The target is a MarR family DNA-binding transcriptional regulator from Actinomycetes: MDDRDRLIERIEHADDRFLRITSRTGAGPLQDTDLTMRQLKVLLVLSFQDGASGQDLARALGVGLAAVTGITHRLSARGLIRRAVDPHDRRVRRIYLTDKGSATLAVLRDAGRDNKRRLLRRLDDEALRKMADAMDALNAAAEADE

The starting binder is a minibinder of 87 residues: SDKIIEEVKKQFKKLEKVLGSNSPEFKKAFKKIQKDLIDELKKSGGKYKGSILRKYVIKLLILAIKYADPDVPLKDILKVLNEILSI

Predicted complex (target, then binder):
């Protein structure tokens, strides 16, 4: 095994160890999220289709419209969604994420990043520059393959 | 190695209880994920454990979104998934 192969193997092992360590710490803040699985799924659907109808949500969740009404009522009461009349057809009501709903999803999405940022701040400037340069080189190689 | 596999089995039992699904489709998929995780951990000899565990935790989260009891708190599921990542 040559020196390049040993370095690649060392990088792979370090990446694996780092992912394991950061994944555990990143999940800690998410344990304080007060959502059910049903509620999470509604927020996720709305993140891809803001302004969804109750029928859209019923299809995505595999439940009837009556169940969607109960789910959205609770989410609305928590300030995570809002209902508004469709501007092009006032007989249609659409469901939107609020700023709080969007922020809740951002916390779930960003928790791993915040933990990684905290650890990066413990590195000295030389280590940060070396890591940034190495990541830039790796990303350039990946883009060349596309 | 044997300790890691026993911990995987322990955490999968805990997760199955938390998810609360009795669906045959869930049970089949859940057992397959467990078997594939254990097989991959054995094949790797413990190398790349973190990446392997993360891959299967993602599969478990997708399965939970589809099959978990809808009223189960997300935090209860995430707690067990985090314990799996820490094996």
């Amino acid at each position: 095994m040559d020196d390049r192969d040993r370095l690649i193997e060392r990088i792979e092992h370090a990446d694996d160890r780092f992912l394991r360590i950061t994944s555990r710490t990143g999940a800690g803040p998410l344990q304080d999220t007060d959502l059910t699985m049903r509620q999470l799924k509604v927020l996720l659907v709305l993140s891809f289709q803001d302004g969804a109808s109750g029928q859209d949500l019923a299809r995505a969740l595999g439940v009837g419209l009556a169940a969607v009404t109960g789910i959205t009522h609770r989410l609305s009461a928590r300030g995570l969604i809002r209902r508004a009349v469709d501007p092009h057809d006032r007989r249609v009501r659409r469901i939107y994420l609020t700023d709080k709903g969007s922020a809740t999803l951002a916390v779930l999405r960003d928790a791993g990043r915040d933990n990684k940022r905290r650890l990066l701040r413990r590195l000295d400037d030389e280590a940060l520059r070396k890591m940034a340069d190495a990541m830039d080189a790796l990303n350039a190689a990946a883009e060349a393959d596309e | 190695s044997d300790k890691i596999i026993e911990e995987v089995k322990k955490q999968f039992k805990k997760l199955e209880k938390v998810l609360g699904s009795n669906s045959p489709e869930f049970k089949k998929a859940f057992k397959k994920i467990q078997k594939d995780l254990i097989d991959e951990l054995k094949k790797s000899g413990g190398k790349y454990k973190g990446s392997i565990l993360r891959k299967y935790v993602i599969k478990l989260l997708i399965l939970a979104i589809k099959y978990a009891d809808p009223d189960v708190p997300l935090k209860d599921i995430l707690k067990v998934l985090n314990e799996i990542l820490s094996i």

The site on the target is mostly helical. It includes a stretch from Glu12 to Gln31, a loop from Thr33 to Thr36, a further stretch from Met37 to Leu44, and Leu108, and it mixes charged side chains with hydrophobic ones. All structures and binding effects here come from computation, not experiment.

The first design makes two changes to the starting binder, I52Q in helix 3 and L78R in helix 4. The starting binder has no reliable placement on the target, so neither old residue has assignable contacts. The predicted verdict is destabilizing for binding. This design also lacks a dependable pose, leaving no contacts to explain the cost of trading hydrophobic side chains for polar ones.

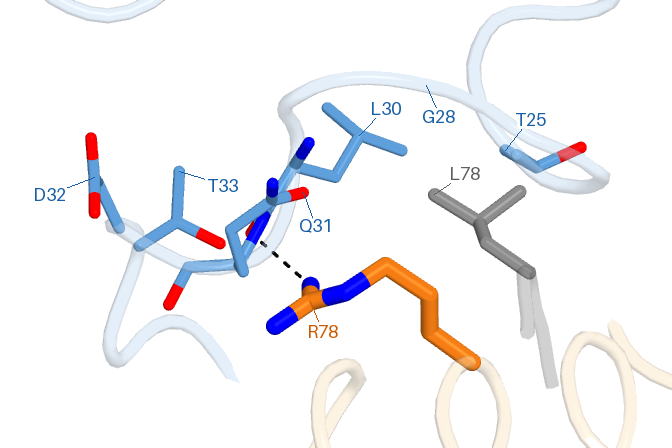
L78R is shown with the old side chain in gray, the new one in orange, and target residues including Leu30, Gln31 and Thr33 in blue. In every panel, a dashed line is a polar contact in that particular model; only those that persist from model to model count as bonds in the text.

With the starting binder still the current lead, the next design combines K47H and Y48S in a loop, I65Q in helix 3 and L85S in helix 4, all without known partners. Carrying these changes, the binder is expected to attach less firmly. Its placement stays uncertain, and the loss cannot be traced to any one change.

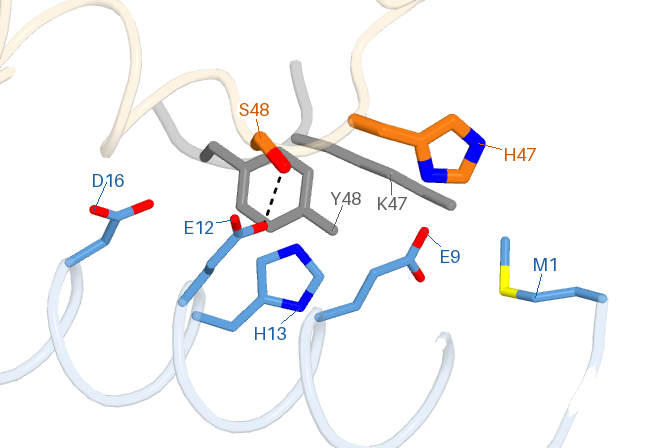
Y48S and K47H appear with target residues including Glu12, His13 and Asp16.

Another design puts S51P and A64G into helix 3, D71N into the following loop and L74F into helix 4, again with no established contacts to start from. The modelled interface is less stable, and no clear pose emerges. Proline and glycine can both weaken a helix, which may contribute.

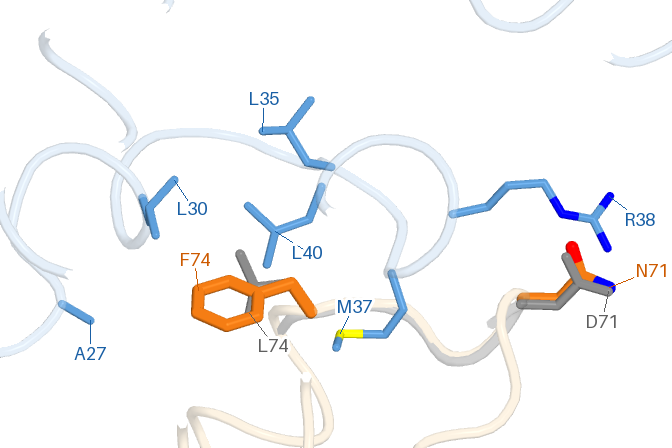
L74F and D71N are shown near target Leu35, Met37, Arg38 and Leu40, with the old binder laid onto the new pose.

S51K alone replaces a small polar residue of helix 3, whose partners are undefined, with a long cationic one. If the binder takes on this change, its engagement is predicted to be impaired. There is no trustworthy pose to suggest why, and the starting binder remains the current lead.

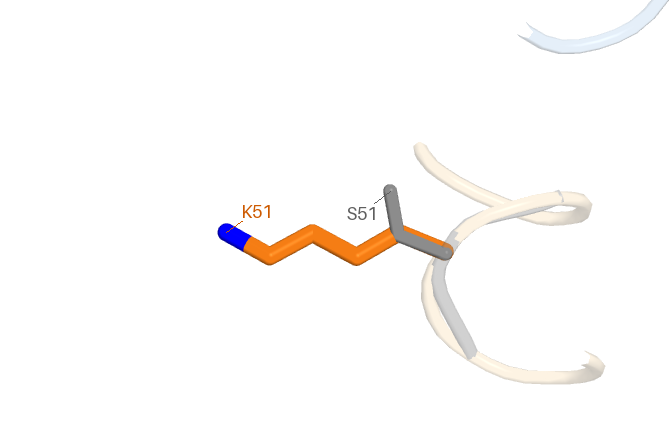
S51K is shown with the old binder laid onto the new pose and no target residue near enough to draw.

G50A and R54H both alter helix 3, where Gly50 and Arg54 have no defined contacts. The computed verdict is strongly stabilizing for binding, and this design becomes the current lead. The binder now has a definite placement: Ala50 hydrogen-bonds through its backbone to target Asp16 and nestles against Asp16, Leu19 and Arg20, while His54 makes no consistent contact. Alanine may steady the helix and fill a shallow space with its methyl group, although the two changes are not tested separately.

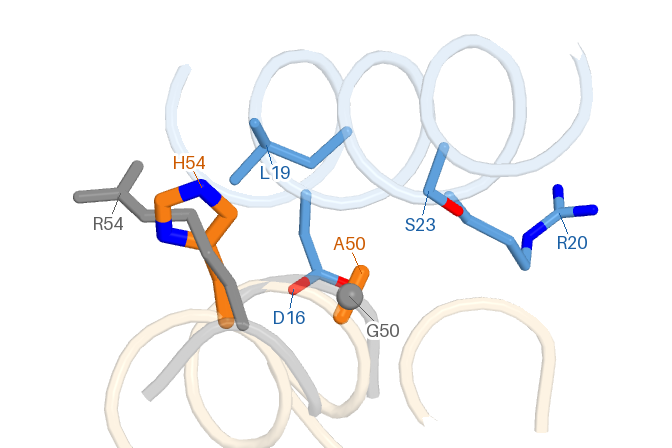
G50A and R54H appear with target Asp16, Leu19, Arg20 and Ser23.

P70D changes the binder loop between helices 3 and 4, where Pro70 rests against target Arg38 and shares a main-chain hydrogen bond with it. Carrying P70D, the binder is predicted to attach less firmly. Asp70 forms a salt bridge with Arg38, but the binder's Asp71 loses its own, and the backbone bond moves to target Thr36. The new charge seems merely to displace an existing pairing, perhaps while sacrificing the rigidity of proline.

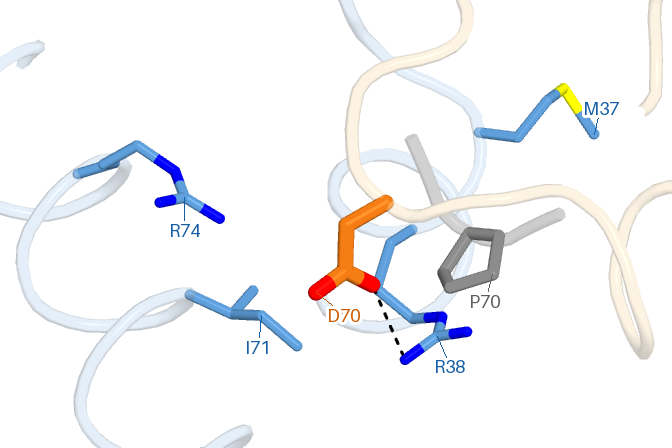
P70D is shown with target residues including Met37 and Arg38.

N82E adds a charge to helix 4, where Asn82 lies against target Ala27. The modelled interface is about as stable as before, and the change is not kept. Glu82 retains that contact and adds a hydrogen bond to target Gln31. Such a bond may bring little because both partners could otherwise bond to water.

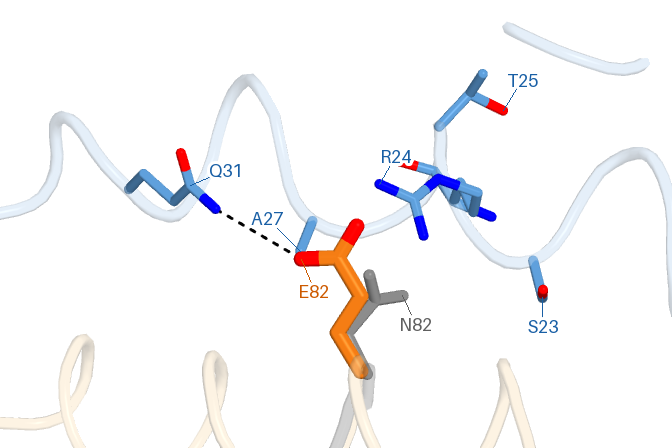
N82E appears with target residues including Ala27 and Gln31.

The next design pairs P70S with L85K, replacing the proline beside target Arg38 and a helix 4 leucine that leans on target Ser23. With these changes, engagement is expected to be impaired. Ser70 preserves the contact and main-chain bond with Arg38, and Lys85 still meets Ser23, so the contacts do not explain the result. A looser loop or a less hydrophobic residue 85 could be responsible.

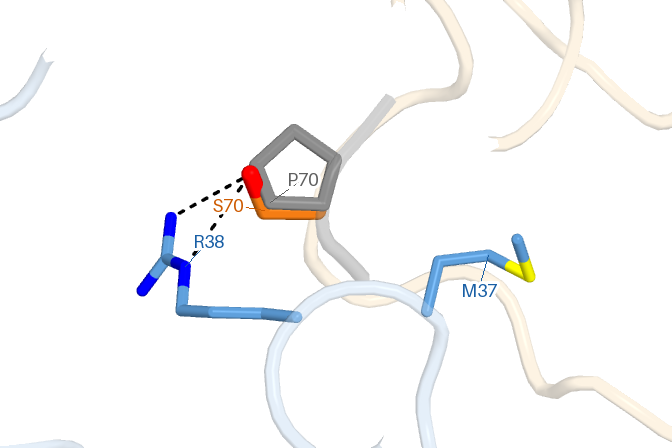
P70S is shown beside target Met37 and Arg38.

K75L removes a charge from helix 4, where Lys75 lies along target Gln31. The predicted effect on binding is destabilizing. Leu75 still touches Gln31, but farther along the helix the binder's Asn82 loses contact with target Ala27. Leucine may suit this polar neighborhood poorly, or shift how the helix sits.

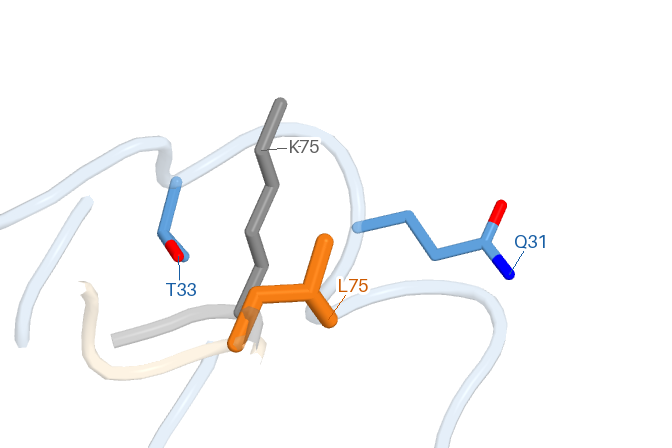
K75L appears with target Gln31 and Thr33.

A50R and I77Y enlarge two binder residues: Ala50, which sits against target Asp16, Leu19 and Arg20, and Ile77 of helix 4, which contacts target Met37. Carrying both, the binder is predicted to attach far less firmly, and it no longer has a reliable placement. Crowding is plausible at either position, and arginine could also be repelled by Arg20.

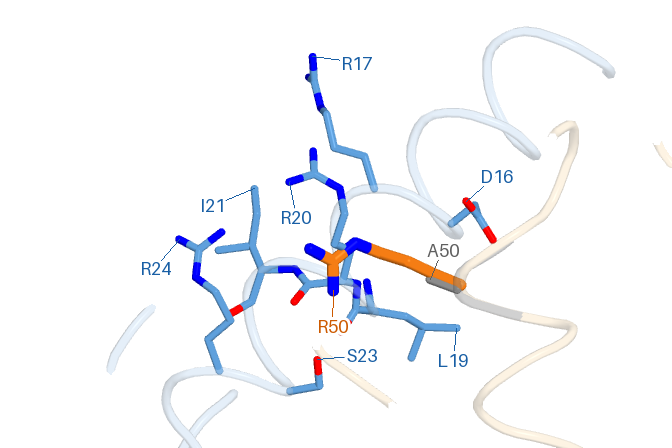
A50R is laid onto the earlier design's pose, among target residues including Asp16, Leu19 and Arg20.

A50I and L85F place larger hydrophobic groups at the alanine beside target Asp16 and the leucine beside target Ser23. The computed interface is less stable. Ile50 touches the same residues as alanine but lacks the backbone hydrogen bond to Asp16. Phe85 reaches target Arg20 as well as Ser23, and the binder's Lys49 comes close to the like charge of Arg20. The extra bulk may nudge helix 3 out of its preferred seat.

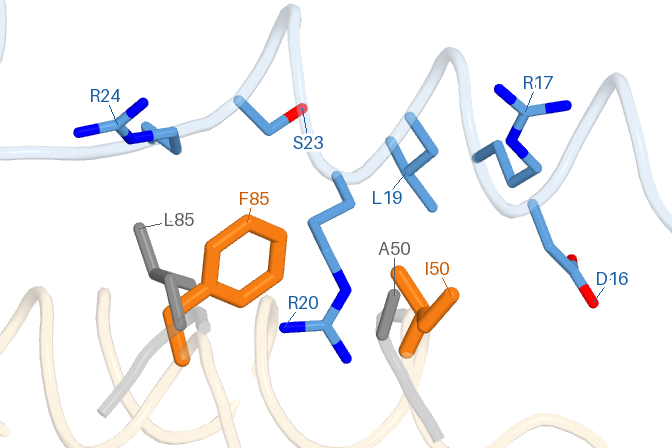
A50I and L85F are shown with target residues including Asp16, Leu19, Arg20 and Ser23.

Another design combines I65R, K75S, L78E and K79A. In the current lead, Ile65 contacts target Met37 and Leu44, Leu78 meets target Leu30, and Lys75 rests on target Gln31, which Lys79 only grazes. If the binder takes on all four, its predicted engagement is severely impaired. No dependable pose remains. A likely cause is that charges now occupy positions 65 and 78, which face hydrophobic side chains, though the individual effects cannot be separated.

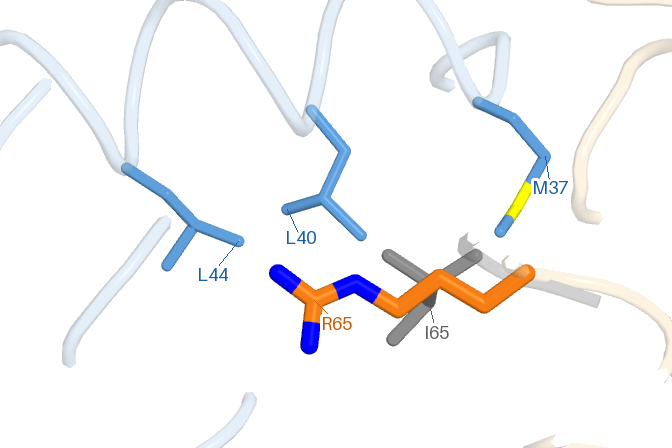
I65R appears with target Met37, Leu40 and Leu44.

A50K on its own lengthens the binder side chain facing target Asp16, Leu19 and Arg20. The computed verdict is strongly destabilizing, and the binder's placement becomes uncertain. Although lysine could in principle pair with Asp16, its length and the nearby positive charge of Arg20 probably outweigh that attraction.

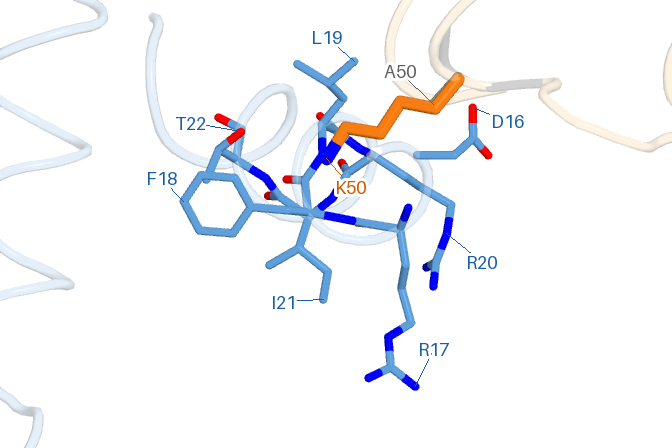
A50K is laid onto the earlier design's pose, near target residues including Asp16, Leu19 and Arg20.

A50D puts the opposite charge at the same spot, and comes with D71Y, which removes the loop carboxylate paired with target Arg38. Carrying these changes, the binder is expected to attach much less firmly. It finds no settled pose. Repulsion between Asp50 and target Asp16 is a reasonable explanation, but the tyrosine and the missing salt bridge may also matter.

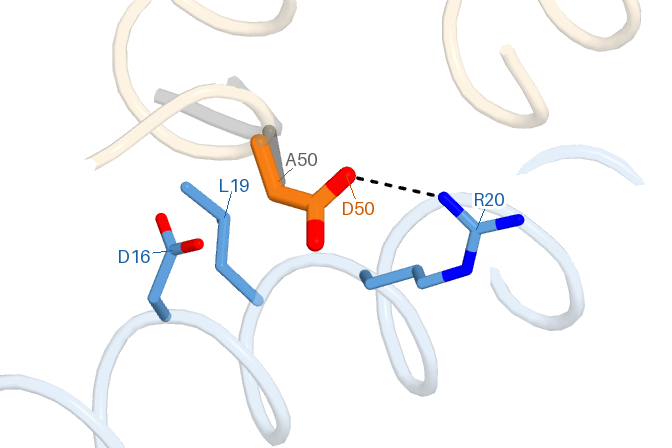
A50D is shown with target Asp16, Leu19 and Arg20.

D69V and L85G replace a loop aspartate that just brushes target Met37 and the leucine resting on target Ser23. The modelled interface is far less stable, with no convincing placement left. Glycine removes the side chain that met Serine 23 and may fray the end of helix 4, while valine may reshape the loop. Either could contribute.

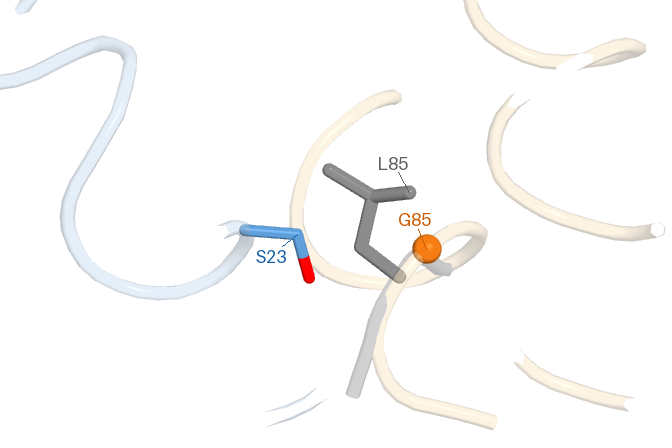
L85G appears beside target Ser23.

L78Y alone substitutes an aromatic ring for the helix 4 leucine that meets target Leu30. If the binder takes on this change, its engagement is predicted to be greatly impaired, and its pose is no longer well defined. The contact with Leu30 probably depends on a compact aliphatic shape, with little room for a ring and its hydroxyl group.

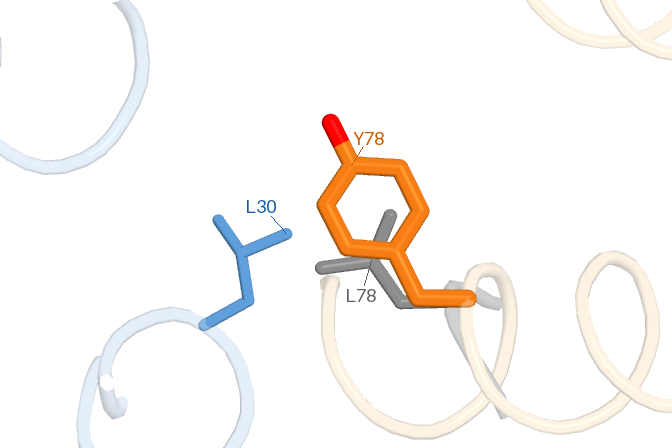
L78Y is shown beside target Leu30.

L74Q changes the first residue of helix 4. Leu74 sits among target Met37, Leu40 and Leu108, and its backbone hydrogen-bonds to that of target Leu35. The predicted effect is strongly destabilizing, and the binder cannot be placed reliably. Glutamine is close to leucine in size, so the likely fault is a polar amide in a hydrophobic pocket.

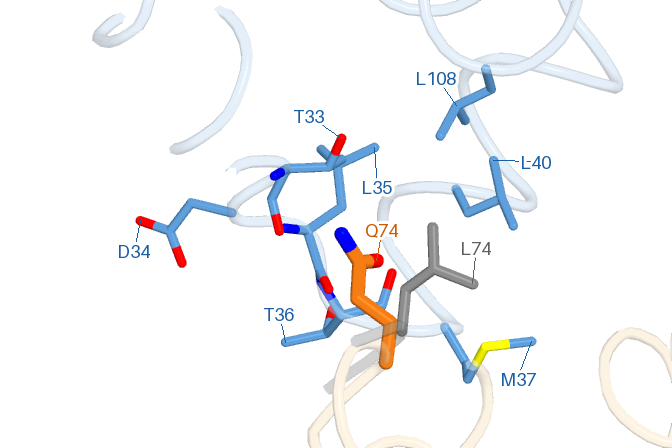
L74Q is laid onto the earlier design's pose, among target residues including Leu35, Met37, Leu40 and Leu108.

P73Q alters the adjacent loop residue, a proline that only skims target Leu35 and Thr36. Carrying P73Q, the binder is predicted to attach more firmly, and this design becomes the current lead. Gln73 lightly touches the same residues and also target Asp34. Such faint contacts hardly explain the gain; removing proline may let the neighboring backbone settle better against the target loop.

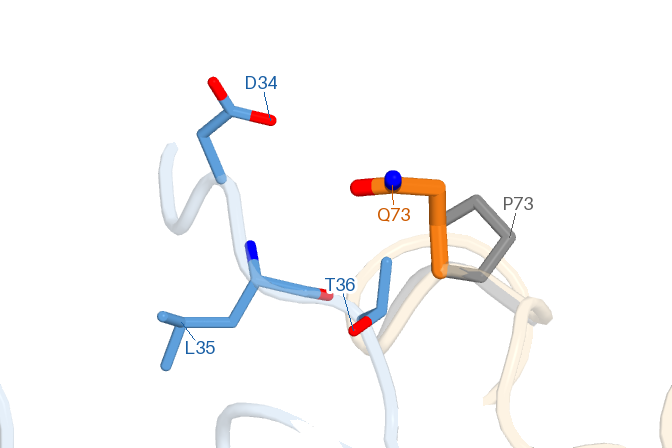
P73Q appears with target Asp34, Leu35 and Thr36.

On that background, a design combines K49Q, V72T, K75R and I77V. Lys49 in helix 3 grazes target Asp16, and Val72 in the loop shares a main-chain hydrogen bond with target Met37. In helix 4, Lys75 now only brushes target Gln31 and Thr33, while Ile77 rests on Met37. The computed interface after these changes is more stable, and all four are kept.

Arg75 lies against Gln31, hydrogen-bonds to the backbone of Thr33 and forms a salt bridge with target Asp34. Thr72 keeps the main-chain bond and adds close contact with Met37, whereas Gln49 and Val77 touch their partners only lightly. Elsewhere, the binder's Tyr48, Ile65 and Asp71 lose their respective interactions with target Asp16, Met37 and Arg38. Arginine's ability to engage several polar groups at once may help outweigh these losses, but no single change can be credited.

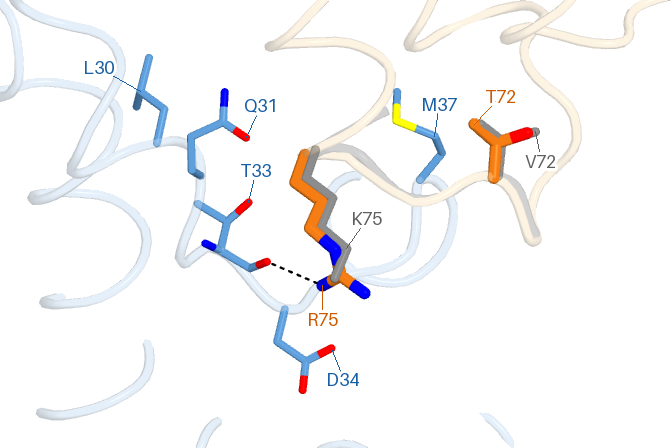
K75R and V72T are shown with target residues including Gln31, Thr33, Asp34 and Met37.

This design is the best overall, with a confidently modelled interface and far better predicted binding than the start. It carries K49Q, G50A, R54H, V72T, P73Q, K75R and I77V: SDKIIEEVKKQFKKLEKVLGSNSPEFKKAFKKIQKDLIDELKKSGGKYQASILHKYVIKLLILAIKYADPDTQLRDVLKVLNEILSI

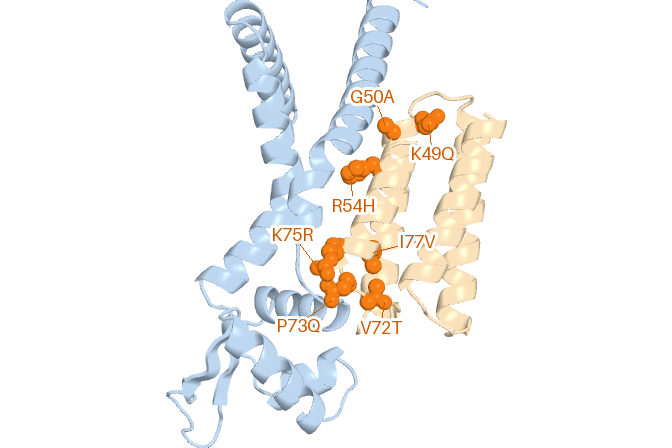
The whole final complex is shown with the target in pale blue, the binder in pale orange, and side chains that differ from the start as orange spheres.

Against this target, the predictions favor a binder whose helix 3 begins close to target Asp16, Leu19 and Arg20. Alanine suits position 50, where its backbone can join the binder's Ser51 in hydrogen bonding to Asp16. On either side, the binder's Tyr48 bonds to target Glu12 and His54 comes to rest on target Leu19.

They also favor aliphatic side chains on the hydrophobic part of the site: Leu74 among target Leu35, Met37, Leu40 and Leu108, Leu78 against target Leu30, and Ile65 against target Leu40 and Leu44. The evidence is most direct for positions 74 and 78. Farther along helix 4, Leu85 covers target Ser23, and position 82, beside target Ala27, accepts asparagine or glutamate about equally.

Between these helices, the favored binder lays its main chain against the target's, with Pro70, Thr72 and Leu74 bonding to the stretch from target Leu35 to Arg38. Proline is preferred at 70, yet glutamine does better than proline at 73, and the best design has arginine at 75 reaching target Asp34. The predictions argue against bulk or charge at 50, a polar residue at 74, tyrosine at 78 and leucine at 75. On the less direct evidence of combined changes, they also discourage charges at 65 and 78 and the replacement of Leu85.